# Tuning a nanobody against a Bacteroidales thioredoxin-like fold protein

The target, a thioredoxin-like fold domain-containing protein from Bacteroidales: MEIIVLGTGCPNCKTTYDRVAKVMADTNSTATLKKEEDILEIVKYNIMSLPAVVVDGEVKIKGYVPTEEEIKQVIN

The starting nanobody (VHH): EVQLVESGGGLVQPGRSLTLSCAASGFAVSSRATGWYRQAPGKQRELVAAIYGRRTIYADSVKGRFTISRDNAKNSIYLQMNSLRPEDTALYYCAAFSYEEQFFYWGQGTQVTVSS

The two are predicted to dock like this:
Amino acid sequence: MEIIVLGTGCPNCKTTYDRVAKVMADTNSTATLKKEEDILEIVKYNIMSLPAVVVDGEVKIKGYVPTEEEIKQVIN
Amino acid sequence: EVQLVESGGGLVQPGRSLTLSCAASGFAVSSRATGWYRQAPGKQRELVAAIYGRRTIYADSVKGRFTISRDNAKNSIYLQMNSLRPEDTALYYCAAFSYEEQFFYWGQGTQVTVSS
């Protein structure tokens, strides 16, 4: 499982990344967590707003900072 | 106020060319990632081309046929579409990314129809 947080380094993007990392630690996840900050790579995902969370190439969360519960649902 | 106004769409025969224009106001086109997306009836919107600084990218389906460009003096971006195919039929949107707001501004779109 590969999880990518899309964002350009904004506060909401950082919060999203940190929250995903926390959920992964709390659940002992073996997934890979990455971030993508290059806008010309981000546009390839066809999203309208940031931040976004991509799980195994599929955009699961787009345009808001997800709760821990939402993150658990999309990474489990 | 940010605005993007597309123009240049129309009905064209396969194999022909068309140039789309996007006039921007409220920001400098040189300061943001800008690009073109399209949405065909019944399909999801897809990236066509984007430009930021001196970097450009294209969807695989349009590489070699479409060219994005930017004119900073006219505060506009363009999409040159060559060798048009029926599959290129779509509503074409100009878009610009706002780092401050973390979302894309969009125009209302210009229709391109490629048919015999």

Everything said here about structure and binding comes from computed predictions, not measurements. Residues are numbered sequentially along each chain, without an antibody numbering scheme.

The site on the target comprised a helix carrying Ile39, Leu40, Glu41, Val43 and Lys44, the acidic Asp38 just before it, and two loops, Thr8 to Cys10 and Asn46 to Leu50. The starting nanobody laid CDR2 against the helix and reached both loops with CDR3, while its framework covered target Val43 and Met48.

## 1. Position 28 in CDR1

With threonine in place of Ala28, the nanobody was about as likely to bind as before, by the model. Neither residue kept up any contact with the target, so the added hydroxyl presumably had nothing to engage. The starting design remained the baseline.

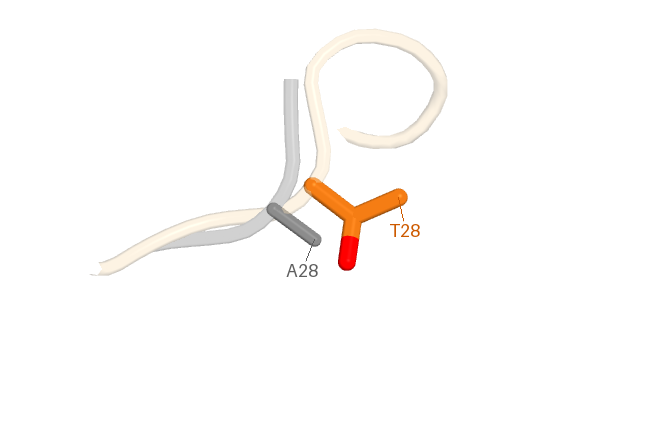
Threonine in place of Ala28, with the old side chain gray and the new one orange; target residues, blue in close-ups, are too distant to appear here. Only one of the repeated predictions is pictured each time, with dashes for its possible hydrogen bonds; the description keeps to bonds found in a majority of the models.

## 2. Position 51 in CDR2

Alanine in place of Ile51 left the predicted chance of binding essentially unchanged. Both residues only grazed target Leu40, suggesting that isoleucine's bulk did little for the interface. The mutation was not kept.

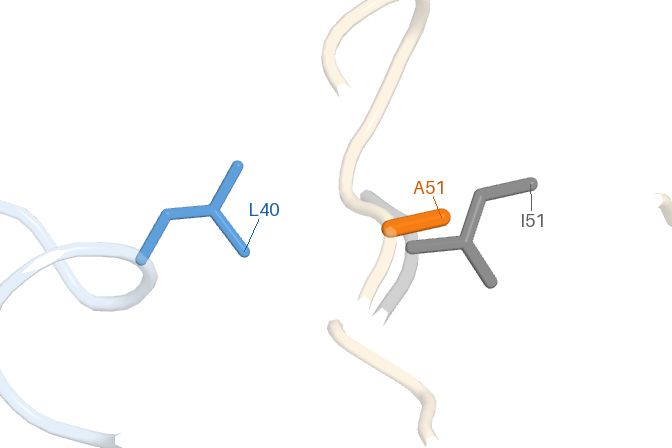
Alanine in place of Ile51, beside target Leu40.

## 3. Position 102 in CDR3

Histidine in place of Gln102 made binding more likely, by the model, and this mutant became the baseline. Glutamine had hydrogen-bonded to target Thr8 and rested against target Cys10 and Leu50. Histidine kept the Cys10 contact and the backbone-to-backbone hydrogen bond with Leu50, but lost the rest. Its flat, polar ring may have suited this loop, though the contacts alone did not explain the gain.

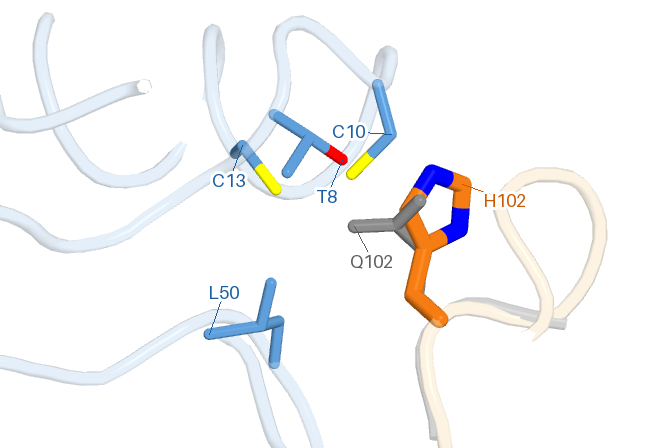
Histidine in place of Gln102, with target Thr8, Cys10, Cys13 and Leu50.

## 4. Positions 55 and 97

Lysine in place of Arg55, together with isoleucine in place of Phe97, made no appreciable difference to predicted binding, and the baseline stood. In CDR2, lysine preserved the salt bridge to target Asp38 but not the packing against Leu40. In CDR3, isoleucine held target Ile39 and traded Thr8 and Leu50 for Val43. Nanobody Phe103 left target Ser49, while nanobody Tyr99 gained target Ile42, Val43 and a hydrogen bond to the Ile47 backbone. Gains and losses may have cancelled.

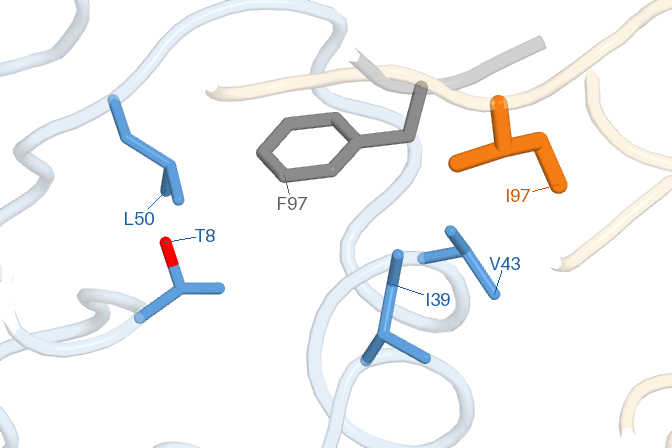
Isoleucine in place of Phe97, with target Thr8, Ile39, Val43 and Leu50.

## 5. Positions 50 and 97

A mutant with aspartate in place of Ala50 and leucine in place of Phe97 was less likely to bind, by the model, and was dropped. Alanine in CDR2 had only brushed target Leu40 and Val43, whereas aspartate pressed against Leu40. Leucine retained target Ile39 but lost Thr8 and Leu50, and nanobody Phe103 lost target Ser49. Either a charge against a greasy surface or the reduced CDR3 coverage could have been responsible.

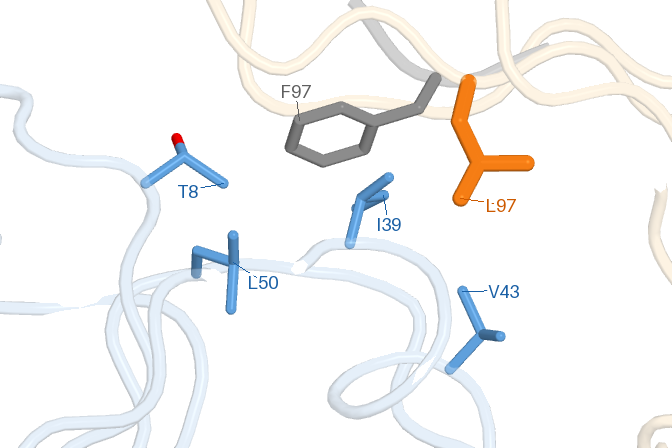
Leucine in place of Phe97, with target Thr8, Ile39, Val43 and Leu50.

## 6. Positions 51 and 55

Valine in place of Ile51 plus lysine in place of Arg55 lowered the modelled likelihood of binding, so neither was kept. Position 51 still only skimmed target Leu40. Lysine now hardly reached target Asp38 or Leu40, giving up arginine's salt bridge and packing. That loss seemed the likelier cause, although lysine had been tolerated in mutant 4, where the bridge survived.

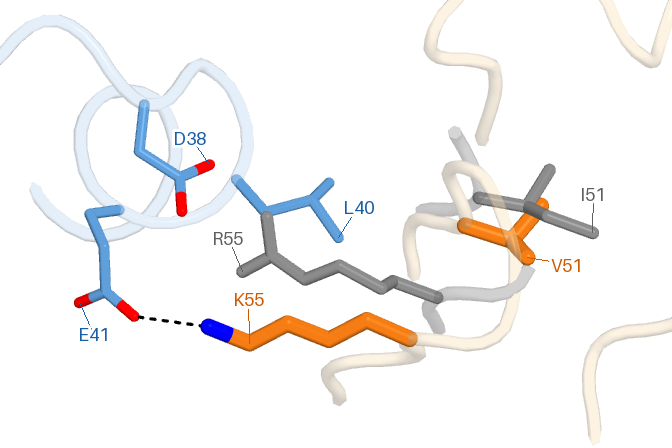
Lysine in place of Arg55 and valine in place of Ile51, with target Asp38, Leu40 and Glu41.

## 7. Position 55 in CDR2

Leucine in place of Arg55 left the nanobody far less likely to bind, by the model. The mutant could not be placed reliably on the target, so there were no new contacts to read. Leucine cannot form arginine's salt bridge with target Asp38, which suggested that this charge pair helped anchor CDR2. Arginine stayed.

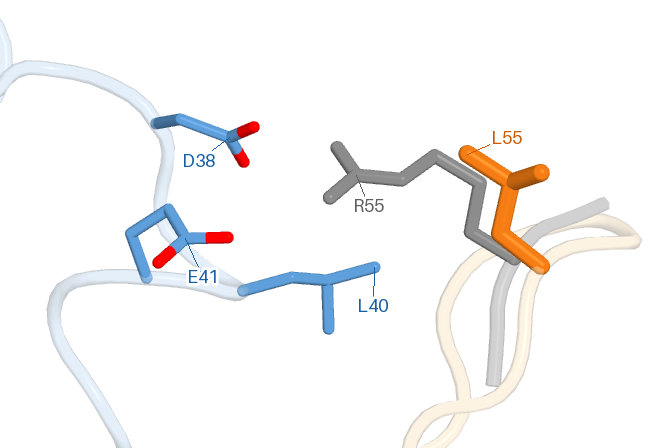
Leucine in place of Arg55, with target Asp38, Leu40 and Glu41.

## 8. Position 102 in CDR3

With methionine in place of His102, binding was predicted to be less likely, and histidine was retained. Methionine kept target Cys10 and the backbone hydrogen bond with Leu50, and added packing against target Thr8 and Leu50. Touching more did not help, perhaps because a flexible, nonpolar chain suited this loop less well than a polar ring.

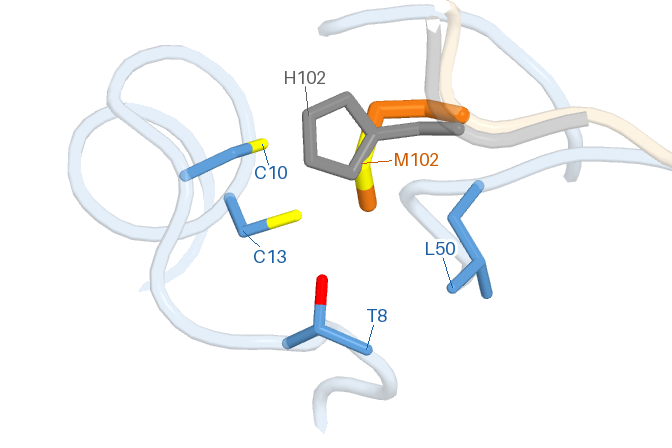
Methionine in place of His102, with target Thr8, Cys10, Cys13 and Leu50.

## 9. Positions 33 and 50

Valine in place of Ala33 and tyrosine in place of Ala50 made binding far less likely, by the model, and both were discarded. In CDR1, valine added target Leu40 to alanine's Ile39 contact, while tyrosine turned a glancing touch on target Val43 into full contact. However, nanobody Tyr52 lost target Ile39, and nanobody Phe103 lost target Ser49. The extra bulk may have pushed the helix out of its seat.

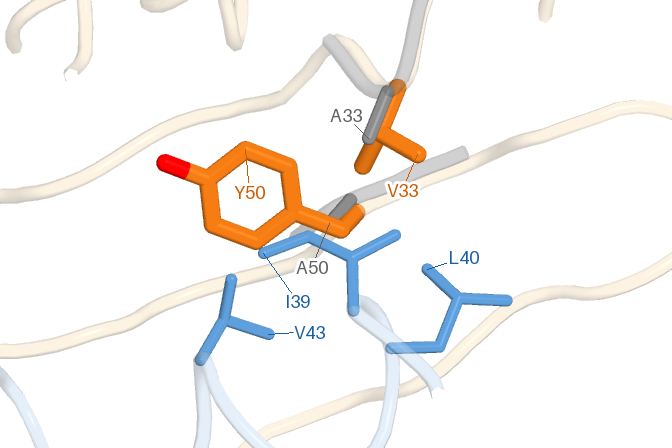
Valine in place of Ala33 and tyrosine in place of Ala50, with target Ile39, Leu40 and Val43.

## 10. Positions 52 and 99

Arginine in place of Tyr52 with glutamine in place of Tyr99 raised the predicted likelihood of binding, and both joined His102 in the baseline. Arginine lay against target Ile39 and Leu40 as tyrosine had, while glutamine largely withdrew from target Thr8. Nanobody Phe103 lost target Ser49, but nanobody Arg55 gained a salt bridge to target Glu41. A more positive CDR2 plausibly suited this acidic end of the helix, though neither mutation was tested alone.

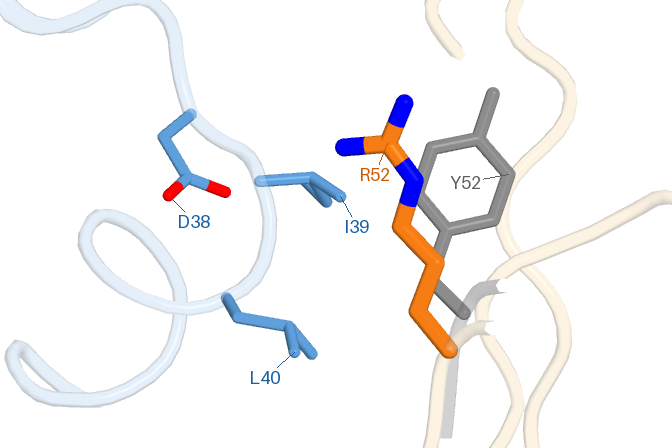
Arginine in place of Tyr52, with target Asp38, Ile39 and Leu40.

## 11. Position 57 in CDR2

Leucine in place of Ile57 was about as likely to bind as the baseline, by the model, and was not adopted. It kept target Lys44 but lost Leu40, and nanobody Arg55 lost its bridge to target Glu41. A new backbone hydrogen bond from nanobody Arg45 to target Asn46 may have compensated.

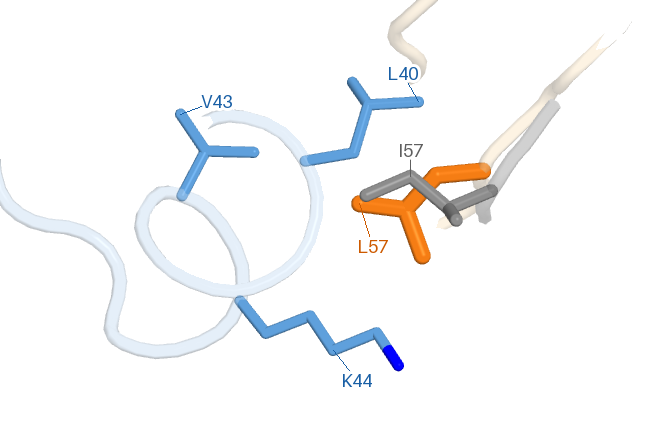
Leucine in place of Ile57, with target Leu40, Val43 and Lys44.

## 12. Positions 57 and 102

Pairing valine in place of Ile57 with leucine in place of His102 gave a mutant less likely to bind, by the model, so the baseline held. Valine preserved the contacts with target Leu40 and Lys44. Histidine in this baseline hydrogen-bonded to target Thr8; leucine could not, and instead lay against Cys10 and Leu50. The bridge from nanobody Arg55 to target Glu41 also disappeared. Either polar loss could have mattered.

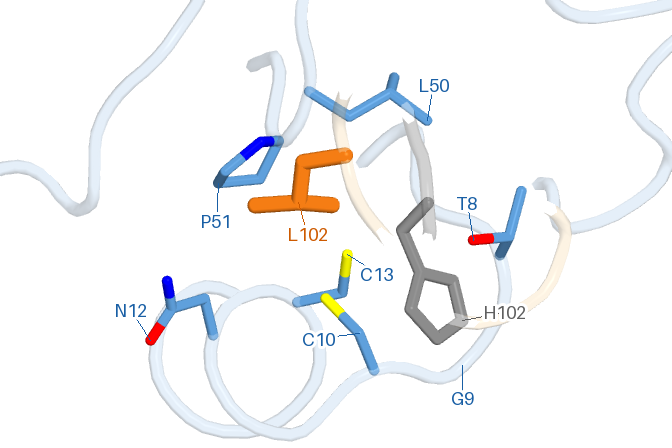
Leucine in place of His102, with target residues including Thr8, Gly9, Cys10 and Leu50.

## 13. Positions 50 and 104

Arginine in place of Ala50 and leucine in place of Phe104 sharply reduced the modelled chance of binding, and neither was carried forward. No dependable bound arrangement emerged. In the baseline, Phe104 of CDR3 had covered target Ile39, Val43 and Met48, with nanobody Ala50 just reaching target Leu40 and Val43. Removing the ring or forcing a long, charged chain against that hydrophobic patch could each have disrupted it.

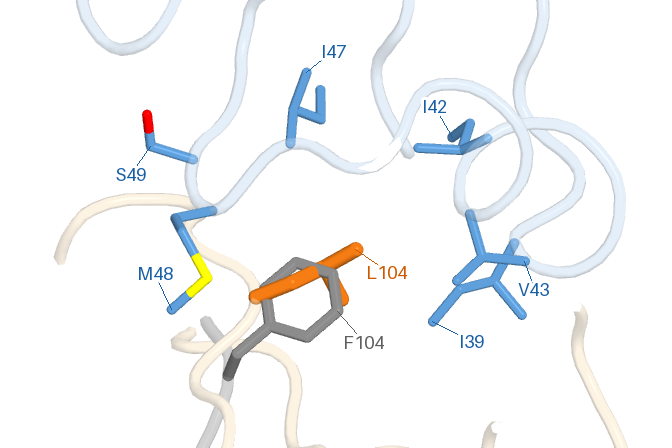
Leucine in place of Phe104, with target residues including Ile39, Val43 and Met48.

## 14. Position 34 in CDR1

Methionine in place of Thr34 made the nanobody neither clearly more nor less likely to bind, by the model. The position had no lasting contact with the target before or after, consistent with that indifference. Threonine stayed.

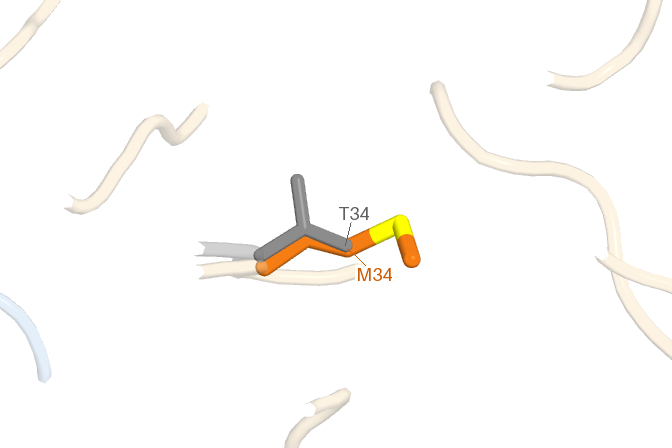
Methionine in place of Thr34, with no target residue near enough to draw.

## 15. Positions 99 and 102

Tyrosine in place of Gln99 and glutamine in place of His102 made binding less likely in the model, and the baseline was unchanged. These mutations restored the starting CDR3. Tyrosine settled against target Thr8, which Gln99 had only grazed, and Gln102 matched histidine's hydrogen bond to target Thr8 and contact with Cys10. The contacts did not account for the decline.

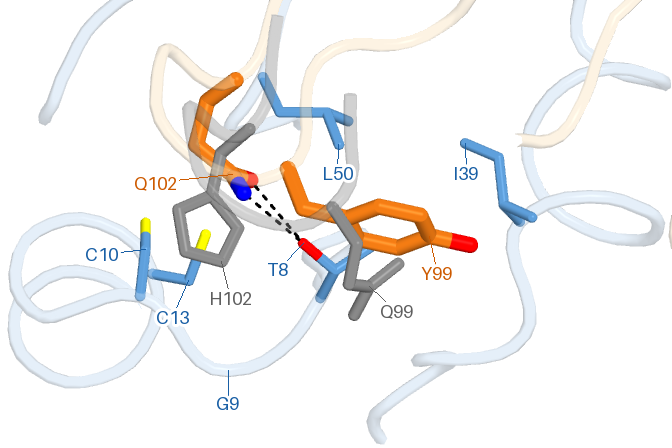
Glutamine in place of His102 and tyrosine in place of Gln99, with target residues including Thr8, Cys10 and Ile39.

## 16. Positions 32 and 103

With tryptophan in place of Arg32 and arginine in place of Phe103, the nanobody was more likely to bind, by the model, and this became the baseline. Neither position held a consistent target contact, before or after. Elsewhere, nanobody His102 gained target Gly9, and nanobody Ala33 lost target Ile39. The benefit may have been indirect, through the shapes of CDR1 and CDR3, and could not be assigned to either mutation.

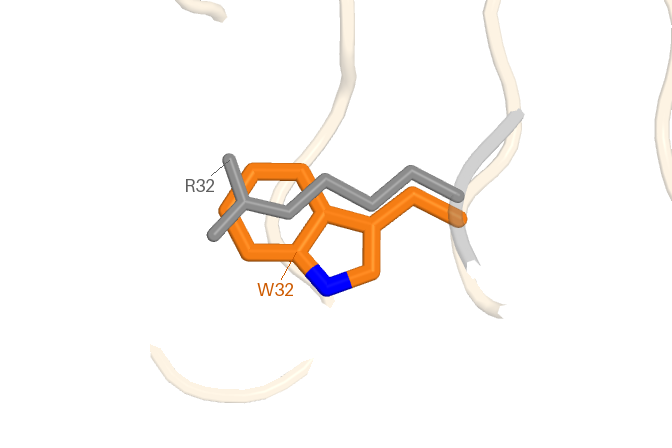
Tryptophan in place of Arg32, with no target residue near enough to draw.

## 17. Positions 99 and 102

Phenylalanine in place of Gln99 with glutamine in place of His102 reduced the predicted likelihood of binding, and both were set aside. In the baseline, Gln99 and His102 each hydrogen-bonded to the backbone of target Thr8. Phenylalanine instead leaned on target Thr8 and Ile39. Gln102 kept histidine's other Thr8 hydrogen bond and the Cys10 contact, but lost the backbone bond and the packing on target Thr8 and Gly9. Nanobody Ala33 regained target Ile39, while nanobody Arg55 lost target Glu41. The new packing apparently did not repay the polar losses.

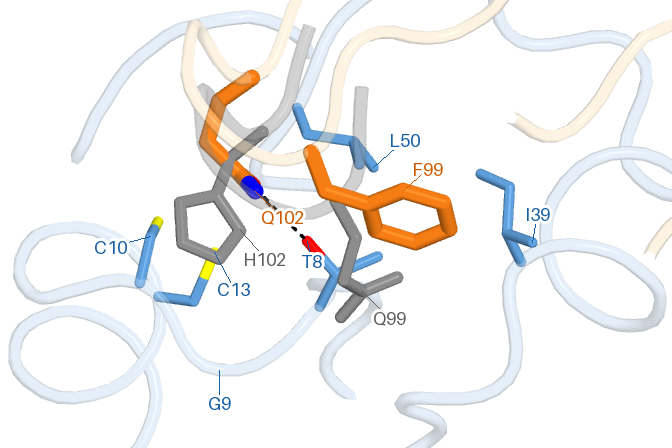
Glutamine in place of His102 and phenylalanine in place of Gln99, with target residues including Thr8, Gly9, Cys10 and Ile39.

## 18. Positions 55 and 102

Lysine in place of Arg55 and alanine in place of His102 produced a mutant less likely to bind, by the model, and it was not kept. Lysine reproduced arginine's bridges to target Asp38 and Glu41 and its Leu40 contact. Alanine held only target Cys10, losing Thr8 and Gly9, although nanobody Ala33 recovered target Ile39. The contacts therefore pointed to the missing histidine as the probable cause.

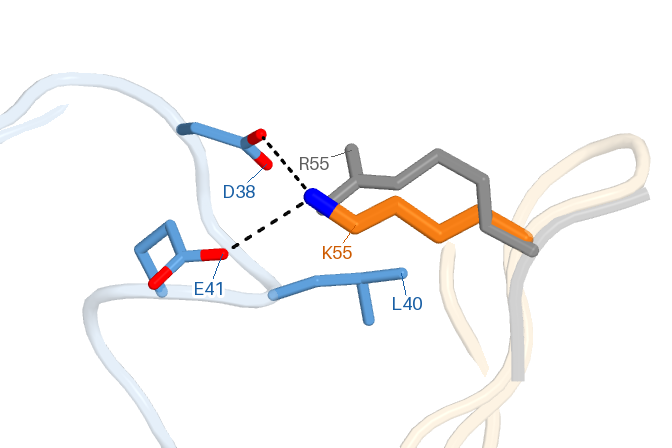
Lysine in place of Arg55, with target Asp38, Leu40 and Glu41.

## The final design and what this target wants

Mutant 16 was the best overall, and far more likely to bind than the starting nanobody, by the model. It carried the new residues Trp32, Arg52, Gln99, His102 and Arg103, and its interface was predicted with moderate confidence.

The final sequence: EVQLVESGGGLVQPGRSLTLSCAASGFAVSSWATGWYRQAPGKQRELVAAIRGRRTIYADSVKGRFTISRDNAKNSIYLQMNSLRPEDTALYYCAAFSQEEHRFYWGQGTQVTVSS

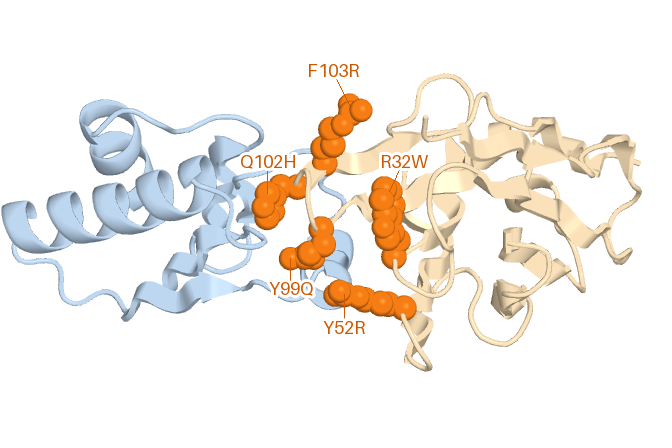
The final complex, with the target pale blue, the nanobody pale orange and the side chains that differ from the start as orange spheres.

The predictions favored a hydrophobic center with polar contacts on either side. At the center, nanobody Phe97 and Phe104 together covered target Ile39, Val43, Met48 and Leu50. Framework Tyr37, Arg45, Leu47 and Trp106, which were never varied, added cover over target Met48 and Val43, and an aliphatic residue at nanobody position 57 met target Lys44.

On the acidic side, the predictions favored a positive residue at nanobody position 55, most dependably arginine, facing target Asp38 and Glu41. At the target's Thr8 to Cys10 loop, they favored histidine at nanobody position 102, the only improvement shown by a single mutation. Nanobody Arg52 with Gln99, and Trp32 with Arg103, were supported only as pairs.

The model disfavored leucine at nanobody position 55 and every mutant that replaced His102. Large or charged residues at position 50 also looked best avoided, although each came with a second mutation. Extra packing alone was a poor guide to predicted binding.